# Nanobody variants against an HTH cro/C1-type domain-containing protein

Target, an HTH cro/C1-type domain-containing protein: MDWQKLLKEIYASGLTQKEMAKKLGVSQPWVNAVLQGRRGKKVSFDIGMAIKSLHETVKVKKIKQITYE

Starting nanobody, numbered sequentially along the chain: QVQLVESGGGLVQAGGSLRLSCAASRRIDDFSVMAWFRQAPGKEREFVAKIFTSVGVTTYGDSVKGRFTISRDNAEYLVYLQMDSLKPEDTAVYYCAAGYTVDGGNPASKYKYWGQGTQVTVSS

This is the structural model for those sequences.
């Protein structure tokens, strides 16, 4: 799983790094380090599931926004 | 000030069910994670279940997986623990906890707020 790619797509949806950290139960420096490629080779199972869930949520919201514009 | 209050504990026969509630004094999505822990006499506090309050992801300790379910109320102030197929080994004080960061494990030290606990006793 490419965690940097998933976090970049979540960030591109308009969430701040602080909001991402809160929703994922991690620190904001951790989010920034993954986005910059300094971390993210290994992610715990529970945080990985949270990242995938948040990513799916922002994809669904983006699809609905496009549909109704 | 944050307060967490557990309820729903009691005495139940093996194979029975109980539902615990944790009432928070603020909205549960103000936290990142809420969890249940338990402590049996003479043992260390054990992780039971957690929920990522914004995204809804749940995880469970190995000893309760498949028998217990953590959930949240739509009113956003309650977290539940549904406990099915109870065993005498589930006898413990159950604690509700809330926090903002986890390290990918389930260490109790990462949870900032704790309730006072509710006793669950499972008789054989």

All structures and binding changes here were computed by modelling each complex, and none was measured.

## Variant 1: S32D/F52I/G104D/N106L

S32D/F52I/G104D/N106L was predicted to destabilize the complex severely. In the parent sequence, F52 of CDR2 had rested against target L24, D46, I47 and A50, while S32 of CDR1 had hydrogen-bonded to the backbone of target K22. G104 and N106 of CDR3 had grazed target D46. The variant could not be placed reliably, leaving no new contacts to inspect. Losing the broad aromatic ring may have mattered, as may bringing an aspartate near D46.

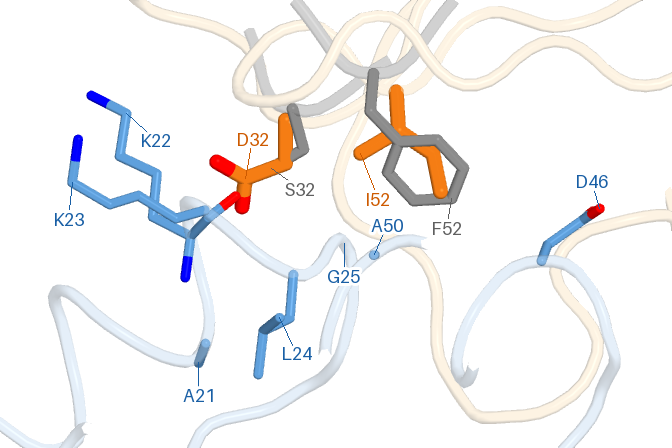
F52I and S32D near target K22, L24, D46 and A50, with old side chains gray, new ones orange and target residues blue. Dashes in these pictures mark polar contacts in a single prediction; a bond that most other predictions lack is treated as absent in the text.

## Variant 2: F31L/V55P/V102T/G104S

Predicted affinity fell sharply with F31L/V55P/V102T/G104S, and no dependable pose emerged. V55 of CDR2 had contacted target A50 and L54 and made a backbone hydrogen bond to target S53. Proline lacks an amide hydrogen and restricts the backbone, so it may have disturbed this arrangement. However, the variant also altered F31, at the edge of target K22, and two CDR3 positions, including V102, whose backbone had bonded to that of target G25.

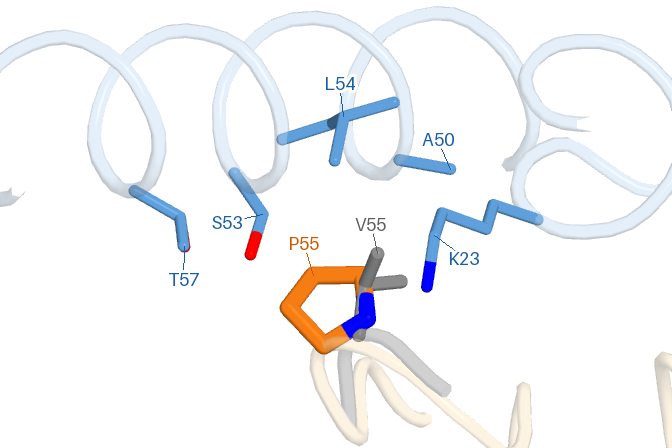
V55P laid onto the parent's pose, near target A50, S53 and L54.

## Variant 3: S54Y/V102W

S54Y/V102W was predicted to weaken binding. In CDR2, Y54 kept contact with target K23, reached L54 and hydrogen-bonded to K61, but lost the serine's hydrogen bond to K23. W102 lay against target S27 without the former backbone bond to G25, and binder V55 gained contact with target S53. The added surface apparently did not repay the lost hydrogen bonds, and the starting design remained the parent.

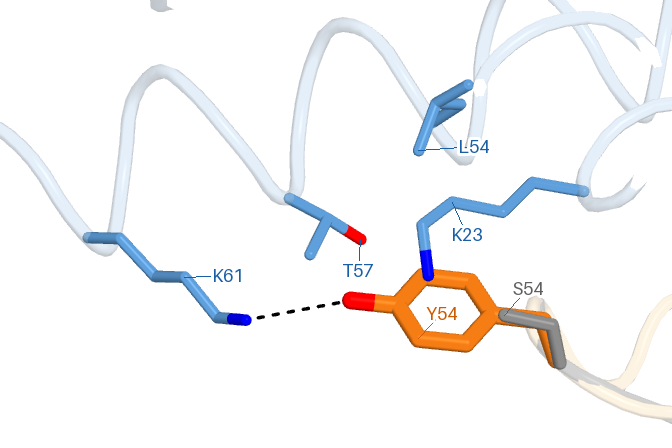
S54Y beside target K23, L54 and K61.

## Variant 4: D30Q/F31D/F52S/G104H

With D30Q/F31D/F52S/G104H, the complex was predicted to be far less stable, and its geometry became uncertain. D30 and F31 had only brushed target K22. Serine at 52 could hardly have covered the largely nonpolar patch beneath the phenylalanine, and histidine at 104 added bulk where glycine had skirted target S44, D46 and I47. Either could explain the loss.

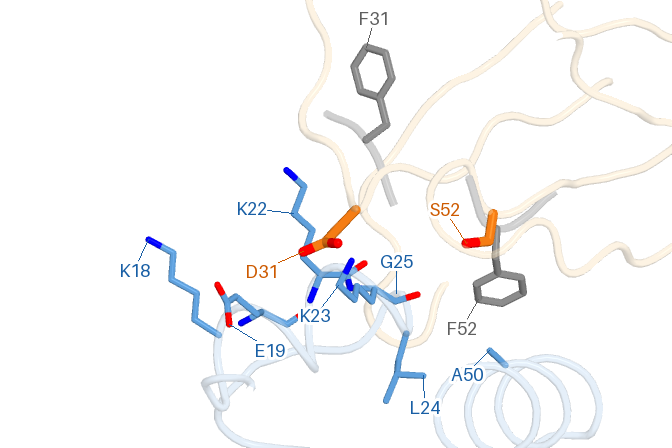
F52S and F31D overlaid on the parent's pose, with target K22, L24 and A50.

## Variant 5: T53V/T101N/P107A/K112A

Predicted affinity rose with T53V/T101N/P107A/K112A. In CDR3, T101 had contacted target V26, whereas N101 reached both V26 and S27. The backbone of binder D103 also gained a hydrogen bond to that of target G25. Positions 53, 107 and 112 had no persistent target contact before or after. Asparagine's polar amide plausibly suited this target loop, although the other changes could have helped by reshaping the binder's loops. All four were carried forward in the new parent sequence.

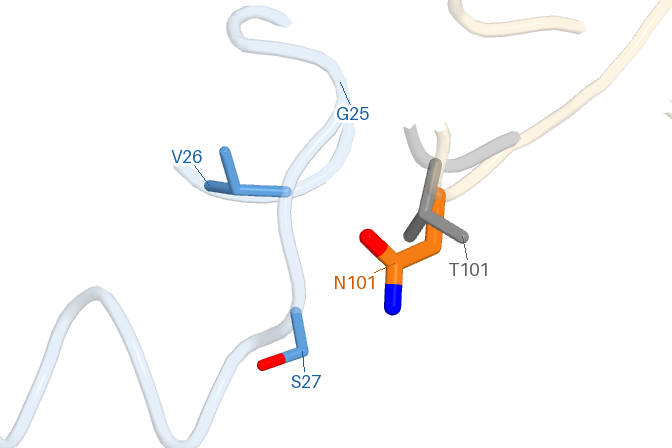
T101N alongside target G25, V26 and S27.

## Variant 6: D29Q/V57Y/T58V/N106K

D29Q/V57Y/T58V/N106K was predicted to weaken binding greatly. Y57 of CDR2 retained the valine's contact with target M49 and added both contact and a hydrogen bond with D46. Meanwhile, binder V55 lost its contact with target A50 and its backbone bond to S53, resting against S53 instead. Q29 kept a backbone bond to target K22, V58 lost a faint contact with M49, and K106 remained marginal to D46. The tyrosine may have gained its contacts by displacing the rest of CDR2.

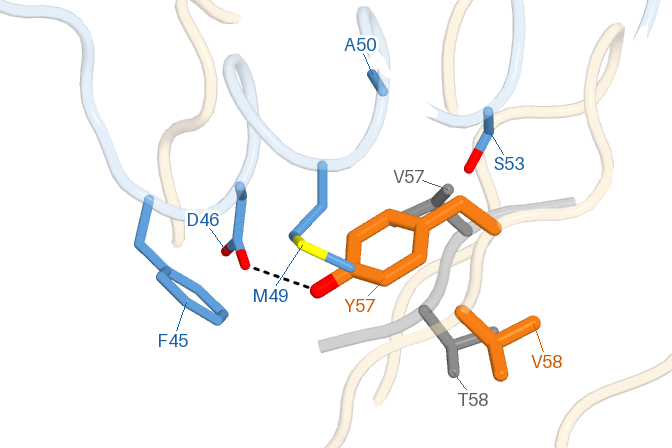
V57Y and T58V near target D46, M49, A50 and S53.

## Variant 7: F31N/G104A

A steep drop in predicted affinity followed F31N/G104A, with no trustworthy pose. F31 had only skimmed target K22, and G104 the region around target D46, so the contacts did not explain the size of the loss. Glycine might have allowed a tight fit or a backbone turn unavailable to alanine, or F31 might have supported the fold of CDR1.

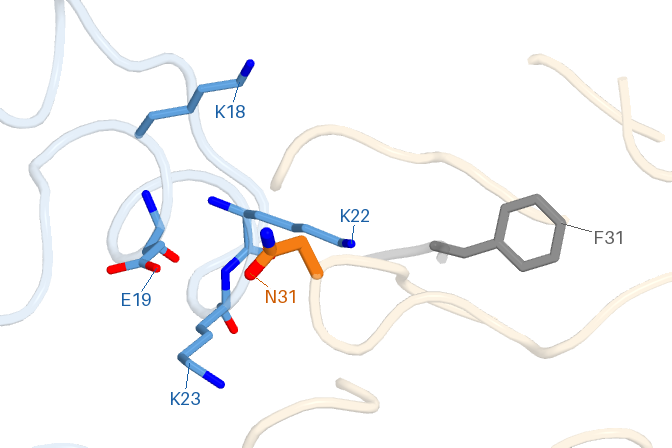
F31N superimposed on the parent's pose, near target K18, E19, K22 and K23.

## Variant 8: F52H/S54W/V55D/G104I

F52H/S54W/V55D/G104I was predicted to destabilize the complex markedly, and the binder found no settled position. Histidine made position 52 more polar, while aspartate put a charge where V55 had met the nonpolar target A50 and L54. Burying such groups without partners is usually costly. The variant also enlarged S54, by then only lightly touching target K23, and G104, so the cause remained open.

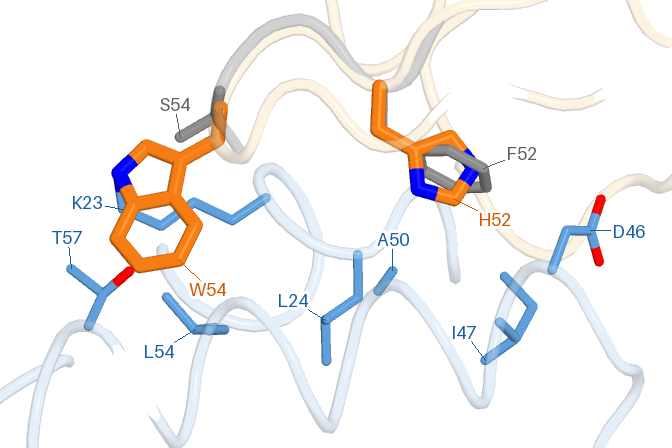
F52H and S54W placed on the parent's pose, beside target K23, L24, D46 and A50.

## Variant 9: N101Q/D103Y

Binding was predicted to be much weaker with N101Q/D103Y, which gave no credible pose. N101 had lain against target V26 and S27, and D103 had bonded to G25 backbone to backbone. Glutamine kept the amide but extended its reach, while tyrosine replaced a small acid with a large ring. Either might have pulled CDR3 out of register with the target loop.

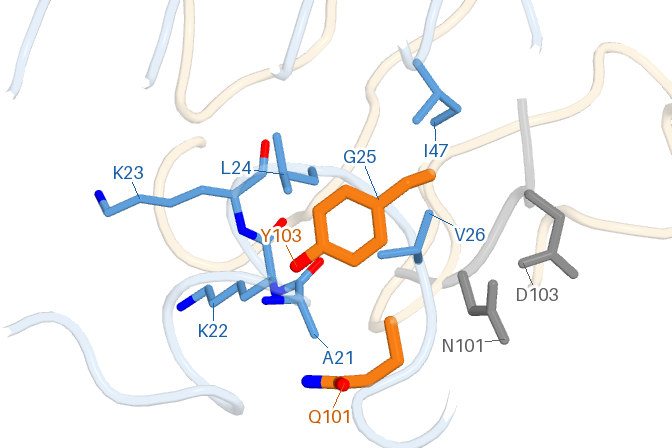
D103Y and N101Q laid onto the parent's pose, near target L24, G25 and V26.

## Variant 10: F52Y/S54G/V57P/N101L

For F52Y/S54G/V57P/N101L, predicted affinity fell a long way, and the pose was unreliable. Tyrosine added a hydroxyl to the ring lying against target L24, D46, I47 and A50. Glycine at 54 and proline in place of V57, the partner of target M49, could both have altered the CDR2 backbone. Leucine also removed the amide beside target S27. Their effects could not be separated.

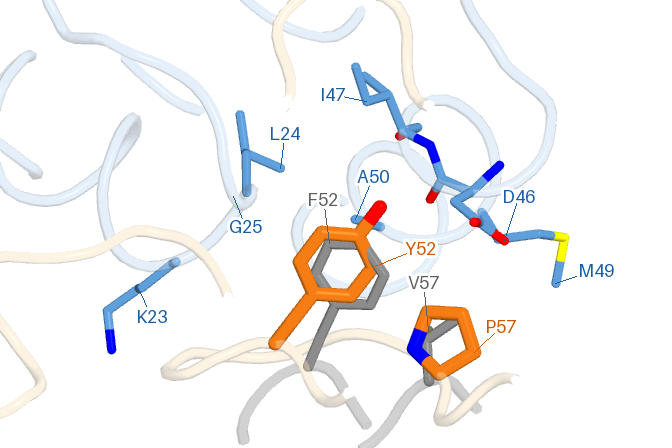
F52Y and V57P with target L24, D46, I47, M49 and A50.

## Variant 11: V55L/N101T

V55L/N101T was predicted to weaken binding drastically, leaving the binder's placement unresolved. N101T restored the starting residue, which had contacted target V26 in a well-defined complex. Suspicion therefore fell more on leucine, which may have been too long for the space by target A50 and L54. This remained an inference, because threonine now sat in a different sequence background.

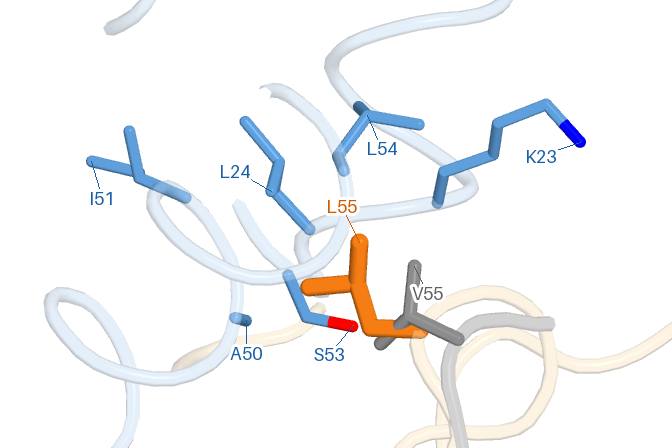
V55L overlaid on the parent's pose, near target A50, S53 and L54.

## Variant 12: V102I/D103E

V102I/D103E was predicted to strengthen binding. Each change lengthened a CDR3 side chain by one carbon while preserving its character. Both positions kept their backbone hydrogen bonds to target G25, and binder G105 gained a backbone hydrogen bond to target D46. No new side-chain contact accounted for the gain, so the pair may have helped the loop settle against the target. Both changes entered the parent sequence.

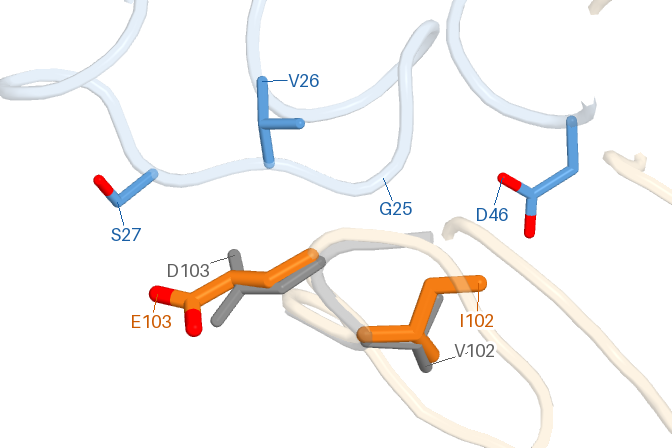
D103E and V102I near target G25, V26, S27 and D46.

## Variant 13: D30E/V55D/V57I/G104Q

Predicted stability dropped steeply with D30E/V55D/V57I/G104Q, and no convincing pose remained. D30E, near target K22, and V57I, at target M49, were chemically conservative. Likelier causes were the charge replacing V55, which had nestled against target A50, S53 and L54, and the side chain added at 104, next to the new G105 hydrogen bond.

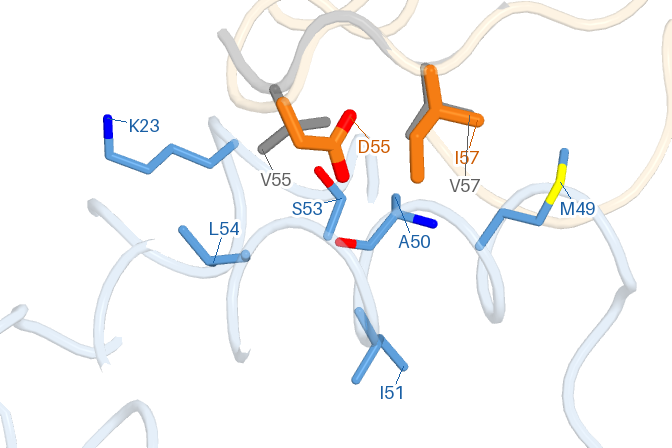
V55D and V57I superimposed on the parent's pose, with target M49, A50, S53 and L54.

## Variant 14: F52Y/V57M/Y100L/E103F

F52Y/V57M/Y100L/E103F was predicted to destabilize the complex greatly, again without a reliable pose. In CDR2, it added a hydroxyl at the F52 patch and a longer side chain facing target M49. In CDR3, it replaced Y100, which had grazed target G25 and V26, and E103, a backbone partner of G25. As in variant 9, an aromatic residue at 103 accompanied a large loss, without being shown to cause it.

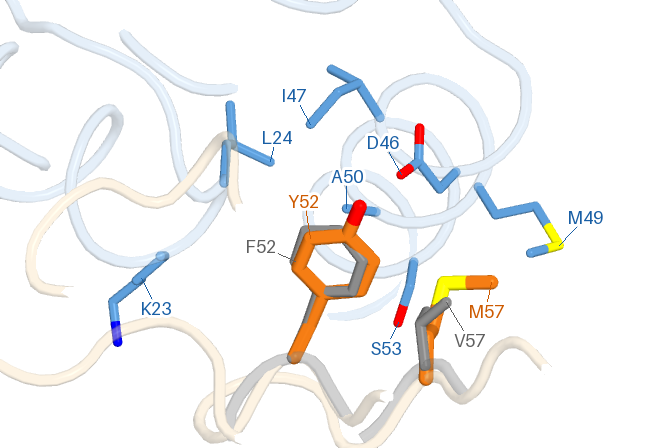
F52Y and V57M placed on the parent's pose, near target L24, D46, M49 and A50.

## Variant 15: V55Y/N101Y

Predicted affinity plunged with V55Y/N101Y, and the docking became uncertain. V55 had fitted against the target helix bearing A50, S53 and L54. N101, besides contacting target V26 and S27, had by now formed a hydrogen bond to the S27 backbone. Large rings may have crowded either site, and tyrosine was unlikely to reproduce the asparagine's bond.

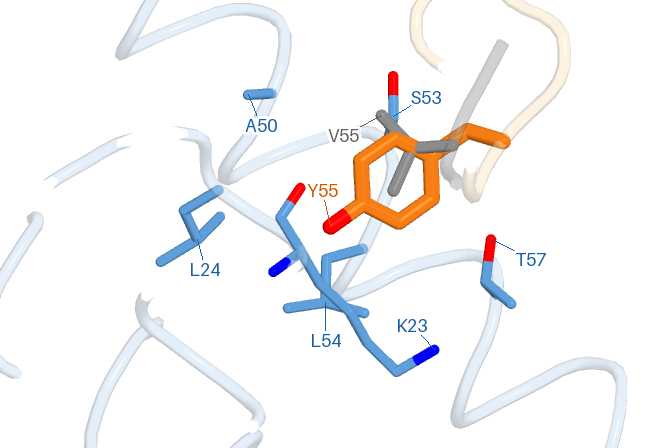
V55Y beside target A50, S53 and L54.

## Variant 16: S32L/F52Y/N101G/G104A

S32L/F52Y/N101G/G104A was predicted to weaken binding severely and yielded no dependable pose. Leucine at 32 and glycine at 101 removed the side chains that had hydrogen-bonded to the target backbone at K22 and S27, respectively. F52Y and G104A had each appeared in earlier variants with large losses, so several explanations were plausible.

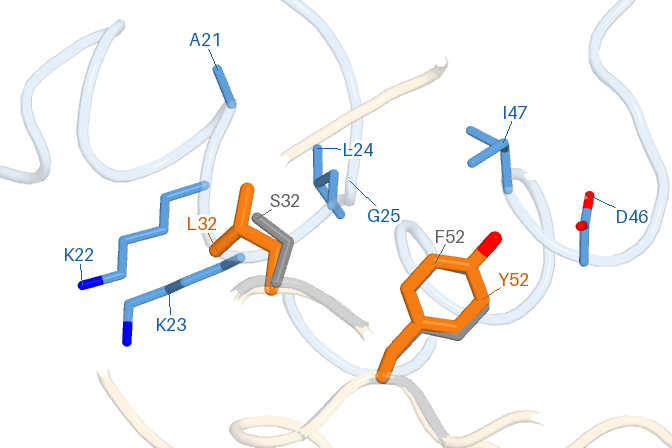
F52Y and S32L laid onto the parent's pose, near target K22, L24, D46 and I47.

## The final design

Variant 12 was the best overall, carrying T53V/T101N/V102I/D103E/P107A/K112A relative to the start. Its interface was modelled with confidence, and its predicted binding was much stronger than that of the starting nanobody.

Final sequence: QVQLVESGGGLVQAGGSLRLSCAASRRIDDFSVMAWFRQAPGKEREFVAKIFVSVGVTTYGDSVKGRFTISRDNAEYLVYLQMDSLKPEDTAVYYCAAGYNIEGGNAASKYAYWGQGTQVTVSS

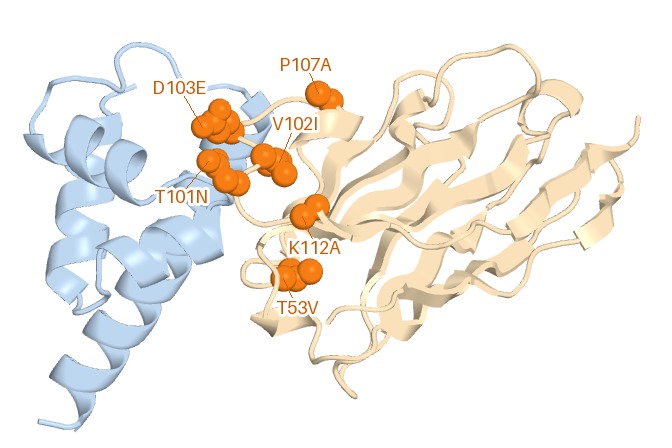
The whole final complex, with the target pale blue, the binder pale orange and side chains that differ from the start as orange spheres.

## What this target wants from a binder

The predictions favored a nonpolar CDR2 surface against the target helices: phenylalanine at 52 over L24, D46, I47 and A50, and compact valines at 55, against A50, S53 and L54, and at 57, against M49. Polar contacts bordered this surface. Binder K50 formed a salt bridge with target D46, the small hydroxyl side chains of S54 and S32 bonded to target K23 and the K22 backbone, and the D29 backbone also bonded to K22.

Along the target's G25–S27 loop, the predictions favored a short amide at binder 101, a branched aliphatic residue at 102 and an acid at 103. Much of this recognition used the binder's backbone, with I102 and E103 bonding to target G25 and G105 to target D46.

The predictions argued against aromatic bulk at binder positions 54, 55, 57 and 101–103, charge or proline at 55, and replacing F52 or G104. Every variant that altered F52, V55 or G104 lost its defined pose, although none of these changes was tested alone. The modelled gains came with modest changes that left those residues intact and added backbone hydrogen bonds from CDR3.